# Designing a minibinder for an E. coli peptidase C39 domain

A tryptophan, with its broad indole ring, stands out among the residues of this binding site. The target is a peptidase C39 domain-containing protein from Escherichia coli, and the binder is a 73-residue miniprotein. All structures and effects on binding are computed estimates, untested by experiment.

Target sequence: MPAKIPEENISGKVFVEPVVLEGGAGGNWTVFDEVLDSNVIKQLTLTGCGAACGEMLLRDRYIFVTQNVIGTELTSMTSLANKLNKFDVGWEGNAVSESSLYALSNTGSWGAMIWDSGSKVGHWVLVKGVDDAGNVIIYDPYQGSRYLMTEQEFKEVWNGHSVYKP

Starting binder: QRRRGRGRSFDDFTPQELRYFLIMFMDIEDASDDFLDALMNNPEFRQLFQQMLDSGFPSREFRRLREIIDRLQ

Here is the predicted structure of the unmutated complex.
């Protein structure tokens, strides 16, 4: 597991600051206000980002299936949707245009595949929605963290591959 | 953050990294080493993959990459 940036201990005080990380899973996308959040399900394996997102997506619909039962292997949008459809109905895995951000966010939480060439593997994150300032709310299973991305930054690294329930 | 993938060459990808790409983006779980080598040496695949690295993930490049993959599979 990659370590968080160490906190500096100054003269007997524990100094806790928000951690700003340069993306999850070794990627290079820019985030802000990143915090560890127990409501974010941390992936159990290096390949398990899709399964962890799957668990959160089902949990948000009150269906409780662990990521191990879903299956922690690397997964495409089609395979992830098929896995979710074993426990629910109506999940779709499609490549959509970046203009679909708000429409998808209005369906509830959904899974987005993000990738830049630095990560080389692709990474599933859960989008909770878009806040009042237009920032994309991300639950990232890599470390079990929640963060924001600007809409512009999200659209630059979201490849359109998505898992959602209309 | 603009120009993500800038300076990245497909020549820097290992066969295992291509395998991961095939799993996550093409739904191909069990590519053989020979198949990976065929893709890595295919000029059209390399050009399209490099275009994707330079500009992000346009759907047109994915469809064309898929056509090459299907032809060689």
């Amino acid at each position: 597991m990659p370590a968080k940036i160490p906190e500096e201990n100054i003269s007997g005080k524990v100094f806790v600051e928000p951690v700003v990380l340069e993306g999850g899973a070794g990627g290079n996308w820019t985030v802000f206000d990143e915090v560890l959040d127990s409501n974010v399900i941390k992936q159990l394996t290096l390949t398990g980002c899709g399964a962890a997102c799957g668990e959160m997506l089902l949990r948000d619909r009150y269906i409780f299936v662990t990521q191990n039962v879903i299956g922690t292997e690397l997964t495409s949008m089609t395979s992830l949707a098929n896995k979710l459809n074993k426990f629910d109905v109506g999940w779709e895995g499609n490549a959509v245009s970046e203009s679909s951000l708000y429409a998808l966010s209005n369906t509830g939480s959904w899974g987005a595949m993000i990738w830049d060439s630095g990560s080389k593997v692709g990474h599933w994150v859960l989008v909770k929605g878009v806040d009042d300032a237009g920032n994309v709310i991300i639950y990232d299973p890599y470390q079990g963290s929640r963060y924001l991305m600007t809409e512009q930054e999200f659209k630059e690294v979201w490849n359109g591959h998505s898992v959602y329930k209309p | 953050q603009r120009r993500r993938g800038r300076g990245r060459s497909f020549d820097d990808f290992t066969p295992q990294e291509l395998r991961y790409f095939l799993i996550m983006f093409m739904d191909i779980e069990d590519a053989s080493d020979d198949f990976l080598d065929a893709l890595m040496n295919n000029p059209e695949f390399r050009q399209l993959f490099q275009q994707m690295l330079d500009s992000g993930f346009p759907s047109r490049e994915f469809r064309r990459l898929r056509e090459i993959i299907d032809r060689l599979q």

That tryptophan is the target's W115. Every mutation below is in the binder, and each design builds on the best design so far.

## F13A/F25Y

The binder's loop residue F13 rests against target K120. F25, in the first helix, nestles among target M113, W115, G122, N159 and H161.

With F13A/F25Y in place, predicted binding is far weaker than for the starting design. No reliable bound structure emerges. Alanine may be too short to cover the lysine, or the tyrosine hydroxyl may not fit the site.

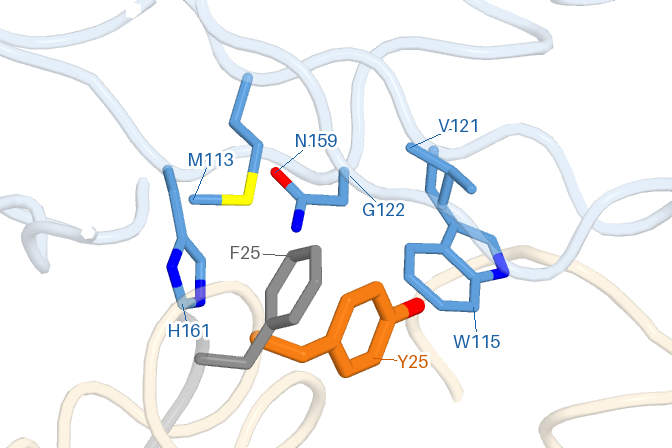
F25Y near target M113, W115 and N159, with the old side chain gray, the new one orange and target residues blue. These views use one predicted model apiece and draw its polar contacts as dashes; the description keeps to bonds found in a majority of the models.

## F25W/D27L

Here F25 changes along with D27, a loop residue that hydrogen-bonds to target S76 and S79.

The forecast for F25W/D27L is a large setback, and the complex cannot be modeled with confidence. Tryptophan may overfill the space around F25, while leucine's side chain cannot hydrogen-bond to serine. Either could be responsible.

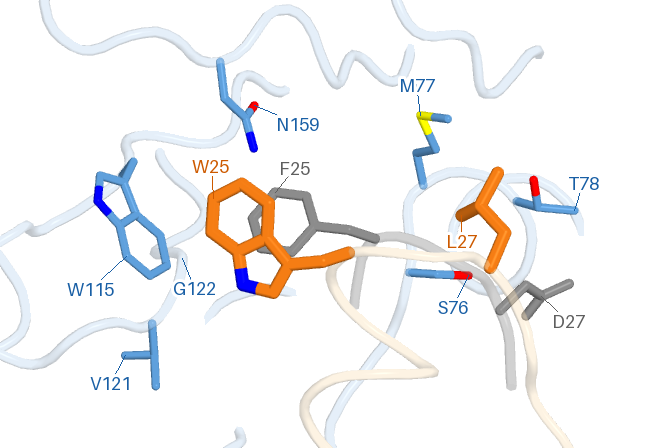
F25W and D27L with target S76, T78, W115 and N159.

## I23A/M24R

In the first helix, I23 and M24 both touch target L74, and M24 also reaches target M113 and G122.

The I23A/M24R variant may well bind far less tightly than the starting design, by the model's estimate. Its placement is uncertain. Trimming one nonpolar side chain and charging its neighbor probably spoils the fit to this oily patch.

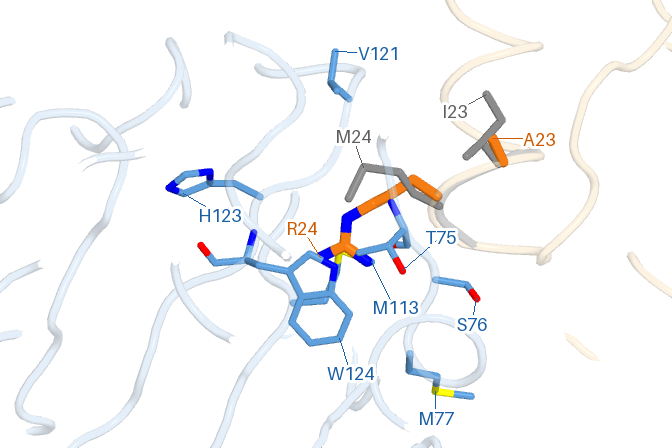
M24R and I23A laid onto the earlier design's pose, near target M113, V121 and W124.

## F13M/F57L

F13 contacts target K120, while F57, in a later loop, lies against target W115 and N159.

If F13M/F57L goes ahead, the starting design is expected to remain the much better binder. The variant finds no dependable binding position. Both replacements are hydrophobic, so the flat shape of one or both rings may matter.

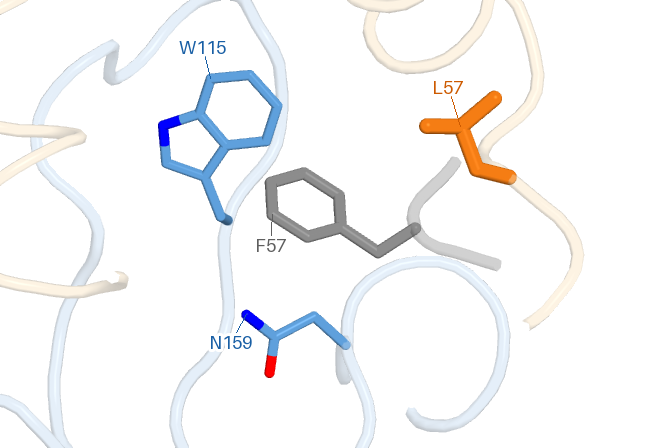
F57L laid onto the earlier design's pose, beside target W115 and N159.

## Q1E/R8V

In the binder's N-terminal loop, Q1 only grazes target T30 and E156. R8 touches target S117 and K120, bringing two positive charges close together.

According to the prediction, Q1E/R8V makes the binder better at holding the target. E1 makes no lasting contact, and V8 lies against K120. Relief of charge repulsion is a plausible reason, though the mutations are not tested separately. Both carry forward.

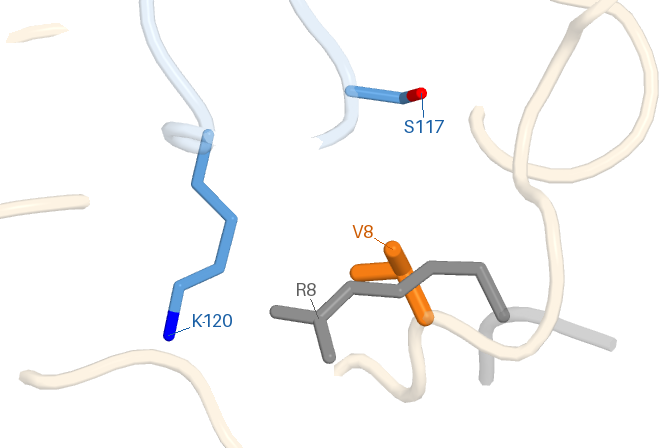
R8V beside target S117 and K120.

## V8I/M24I

V8 now touches target K120, and M24 spans target L74, M113 and G122.

Versus the best design so far, V8I/M24I is probably a far weaker binder in the model. No convincing complex forms. Isoleucine branches near the backbone and may fail to reach where flexible methionine does, although extra bulk at position 8 could also contribute.

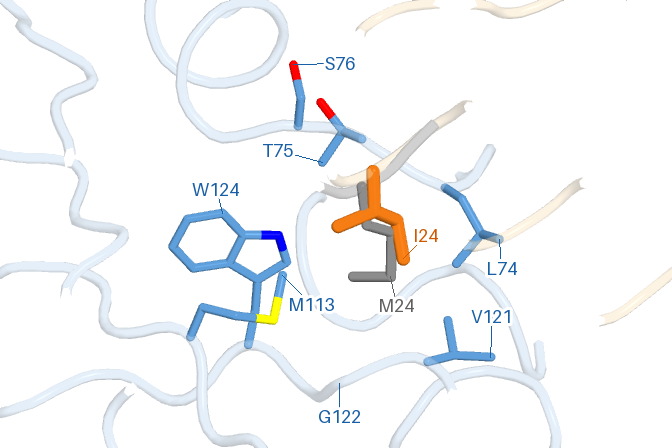
M24I among target L74, M113, V121 and G122.

## F13L/D27E

F13 leans on target K120, and D27 hydrogen-bonds to target S76.

With F13L/D27E in place, computed binding is weaker than for the best design so far. The binder shifts, and E27 hydrogen-bonds to target S76 and T78. However, L13 has no persistent contact, and the binder's E17 stops packing against K120. A looser hold on that lysine may outweigh the added polar contact.

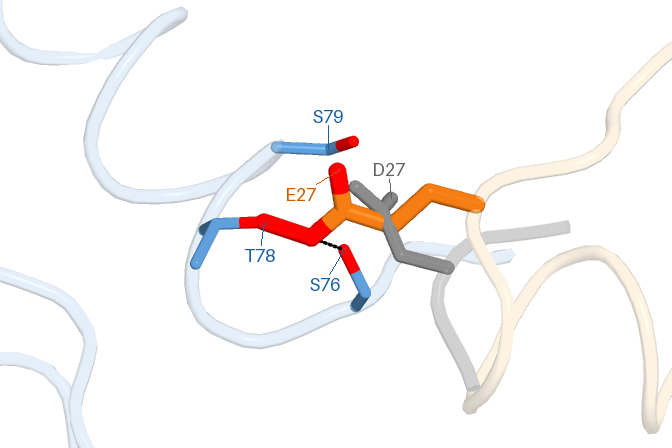
D27E with target S76, T78 and S79.

## E1G/E17R

E1 has no stable partner on the target, whereas E17, in the first helix, forms a salt bridge with target K120.

For E1G/E17R, the predicted verdict is a major setback. The model cannot place the binder reliably. The likelier cause is the charge reversal at position 17, which would turn attraction to the lysine into repulsion.

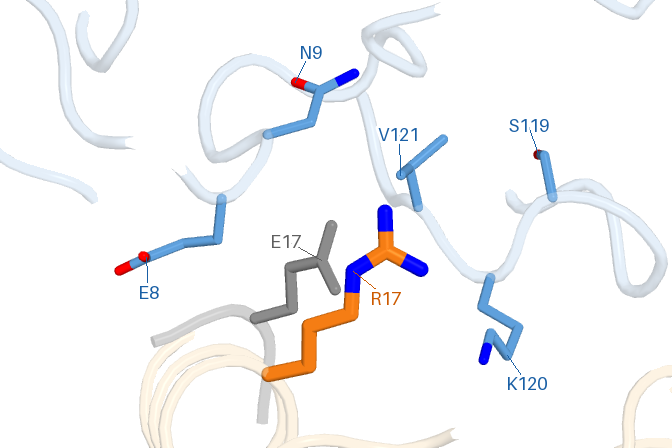
E17R near target S119, K120 and V121.

## R6N/Y20N

R6, in the N-terminal loop, makes no consistent target contact. Y20, in the first helix, lies against target L74 and V121.

Judged by its model, the R6N/Y20N variant may well bind far more tightly than the best design so far. N6 stays free of the target, and N20 still touches L74. The binder repositions: F21 meets target W115, and M24 and F25 reach target V121, while the I23 contact with L74 and the M24 contact with target G122 lapse. Removing the bulky tyrosine may let the helix settle more favorably, though R6N could contribute. Both mutations carry forward.

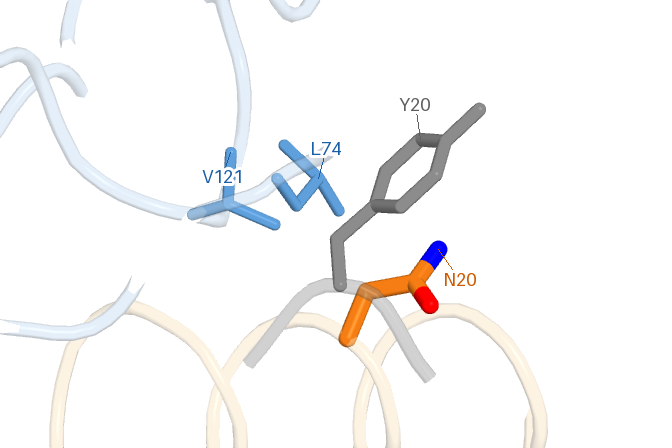
Y20N beside target L74 and V121.

## F13Y/F57L

F13 still rests on target K120, and F57 on target W115.

Should F13Y/F57L go ahead, the best design so far is predicted to stay the better binder. Y13 keeps the lysine contact, but L57 loses its hold on the target. As the binder moves, F25 gives up backbone hydrogen bonds to target N159 and H161. Leucine may be a poor substitute for a ring against the indole.

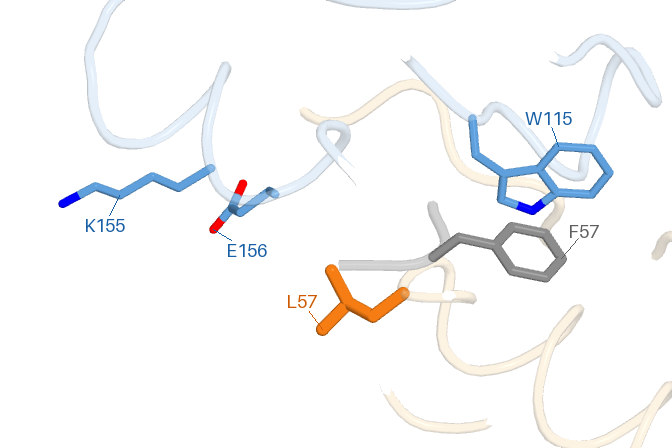
F57L with target W115, K155 and E156.

## R4N/M24D

The loop residue R4 just brushes target N28, while M24 sits against target L74, M113 and V121.

The prediction is that R4N/M24D makes the binder much worse at holding the target. N4 has no regular contact. D24 keeps methionine's neighbors and hydrogen-bonds to the backbone of target G122, but the binder's S59 loses its backbone bond to target W158. The new bond probably cannot repay the cost of putting a carboxylate among nonpolar side chains.

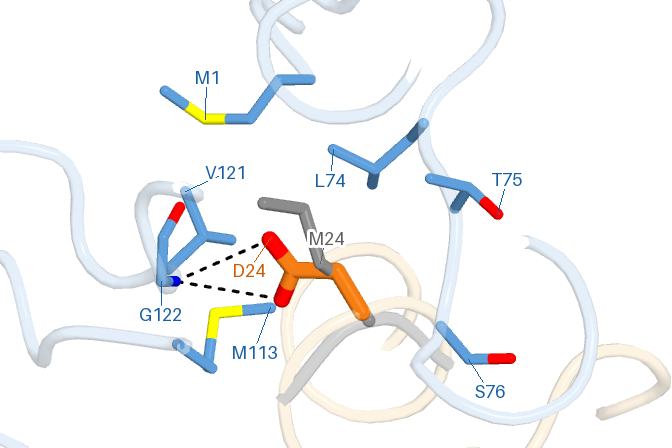
M24D among target L74, M113, V121 and G122.

## F21L/F57E

F21, in the first helix, and F57 both press on target W115.

Compared with the best design so far, the modeled F21L/F57E variant is probably the weaker binder. The binder shifts, with L21 still touching W115 and F13 now joining it. E57 instead lies near target E98, so lost ring packing and repulsion between the glutamates may both count against it.

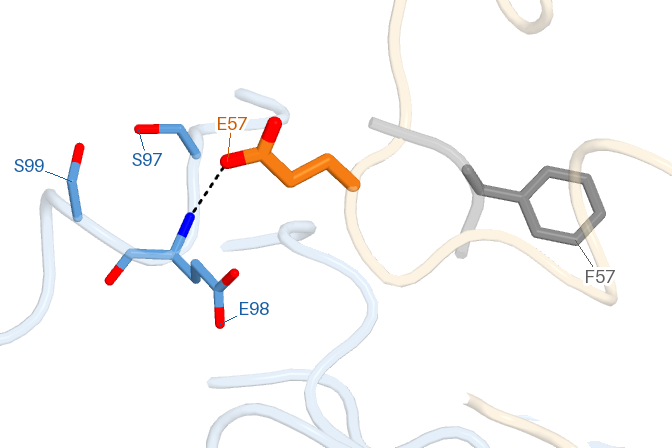
F57E near target S97, E98 and S99, with the old binder laid onto the new pose.

## N20Y/D27L

N20 touches target L74. D27 hydrogen-bonds to target S76 and T78 and also contacts target M77.

With N20Y/D27L in place, binding is predicted to be far weaker than for the best design so far. Y20 regains target V121, while F25 loses it and F21 leaves target W115. L27 touches S76 without hydrogen-bonding. This fits the idea that tyrosine hinders the helix, but the lost polar bonds could matter as much.

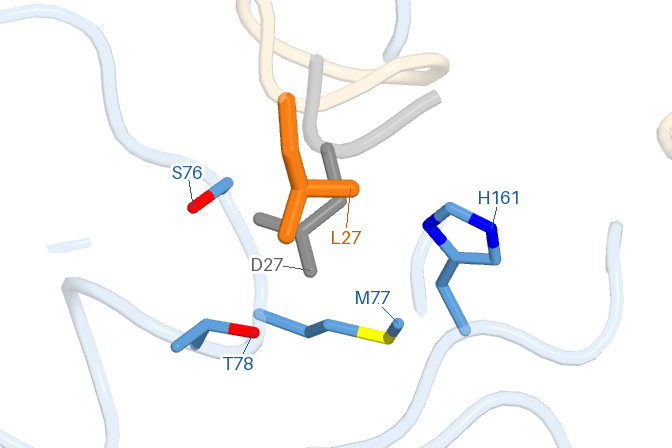
D27L with target S76, M77 and T78.

## F57A/P58L

F57 covers part of target W115, and its loop neighbor P58 contacts target E156.

In summary, F57A/P58L is a large predicted setback. The binder moves, leaving A57 without a steady partner and L58 against target N159. Losing the ring probably weakens packing, and replacing the rigid proline may loosen the loop.

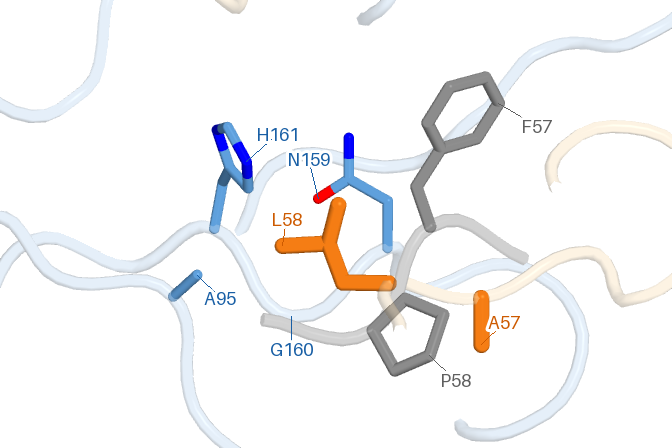
P58L and F57A near target N159, G160 and H161, with the old binder laid onto the new pose.

## R2A/F57V

R2, near the N terminus, makes only glancing contact with target N28, while F57 lies on target W115.

Taken alone, the R2A/F57V model suggests a variant that may well bind much less tightly than the best design so far. In the shifted complex, A2 has no lasting contact and V57 merely skims target E156. Since R2 touches so little, valine's failure to reach W115 is the likelier explanation.

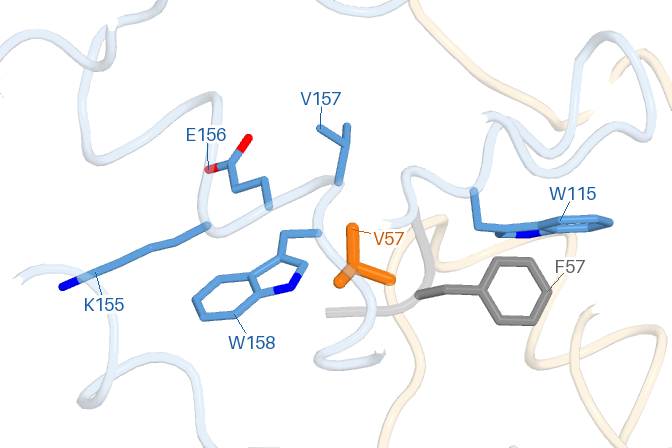
F57V with target W115, E156 and W158.

## F21I/L53I

F21 and L53, the latter in the third helix, both contact target W115.

If F21I/L53I goes ahead, the best design so far is expected to be roughly matched. I21 keeps the W115 contact, while I53 only grazes it. The binder shifts and F25 loses its backbone bond to target N159, but new contacts, including I23 with target L74, may compensate. Neither mutation carries forward.

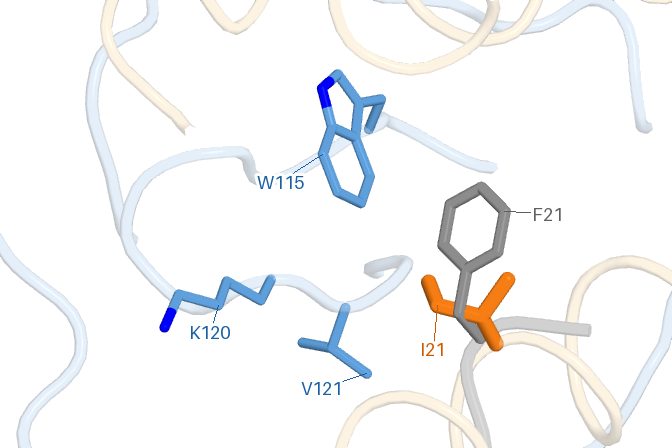
F21I near target W115, K120 and V121.

## What this target wants from a binder

The best design overall carries Q1E/R6N/R8V/Y20N. It is predicted to bind far better than the starting design, with a confidently modeled interface.

Final binder: ERRRGNGVSFDDFTPQELRNFLIMFMDIEDASDDFLDALMNNPEFRQLFQQMLDSGFPSREFRRLREIIDRLQ

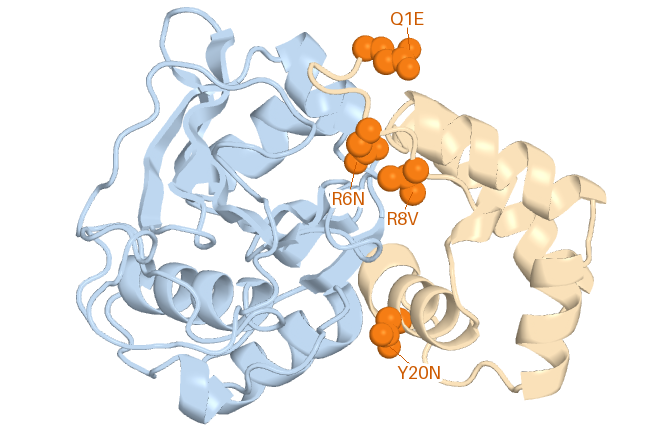
The final complex, with the target pale blue, the binder pale orange and side chains that differ from the start as orange spheres.

Because every design changes two positions, these preferences are inferences. The predictions favor a hydrophobic center, with the binder's M24 against target L74, M113 and V121, and F25 and F57 against target W115. Every design replacing one of these three fares worse. Positions 21 and 53 seem more tolerant, accepting isoleucine together.

Around target K120, the models favor the binder's F13, an acidic E17 and an uncharged residue at position 8. They also favor a small asparagine over tyrosine at position 20, and D27 to hydrogen-bond with target S76 and T78. At the rim, the binder's E29 bonds to target S79, S59 pairs with the backbone of target W158, and R60 forms salt bridges with target E98 and E156, though none of these binder positions is varied.

The predictions argue against charge or branching at position 24, larger rings at 25, loss of the ring at 57, leucine at 27, and positive charges facing target K120.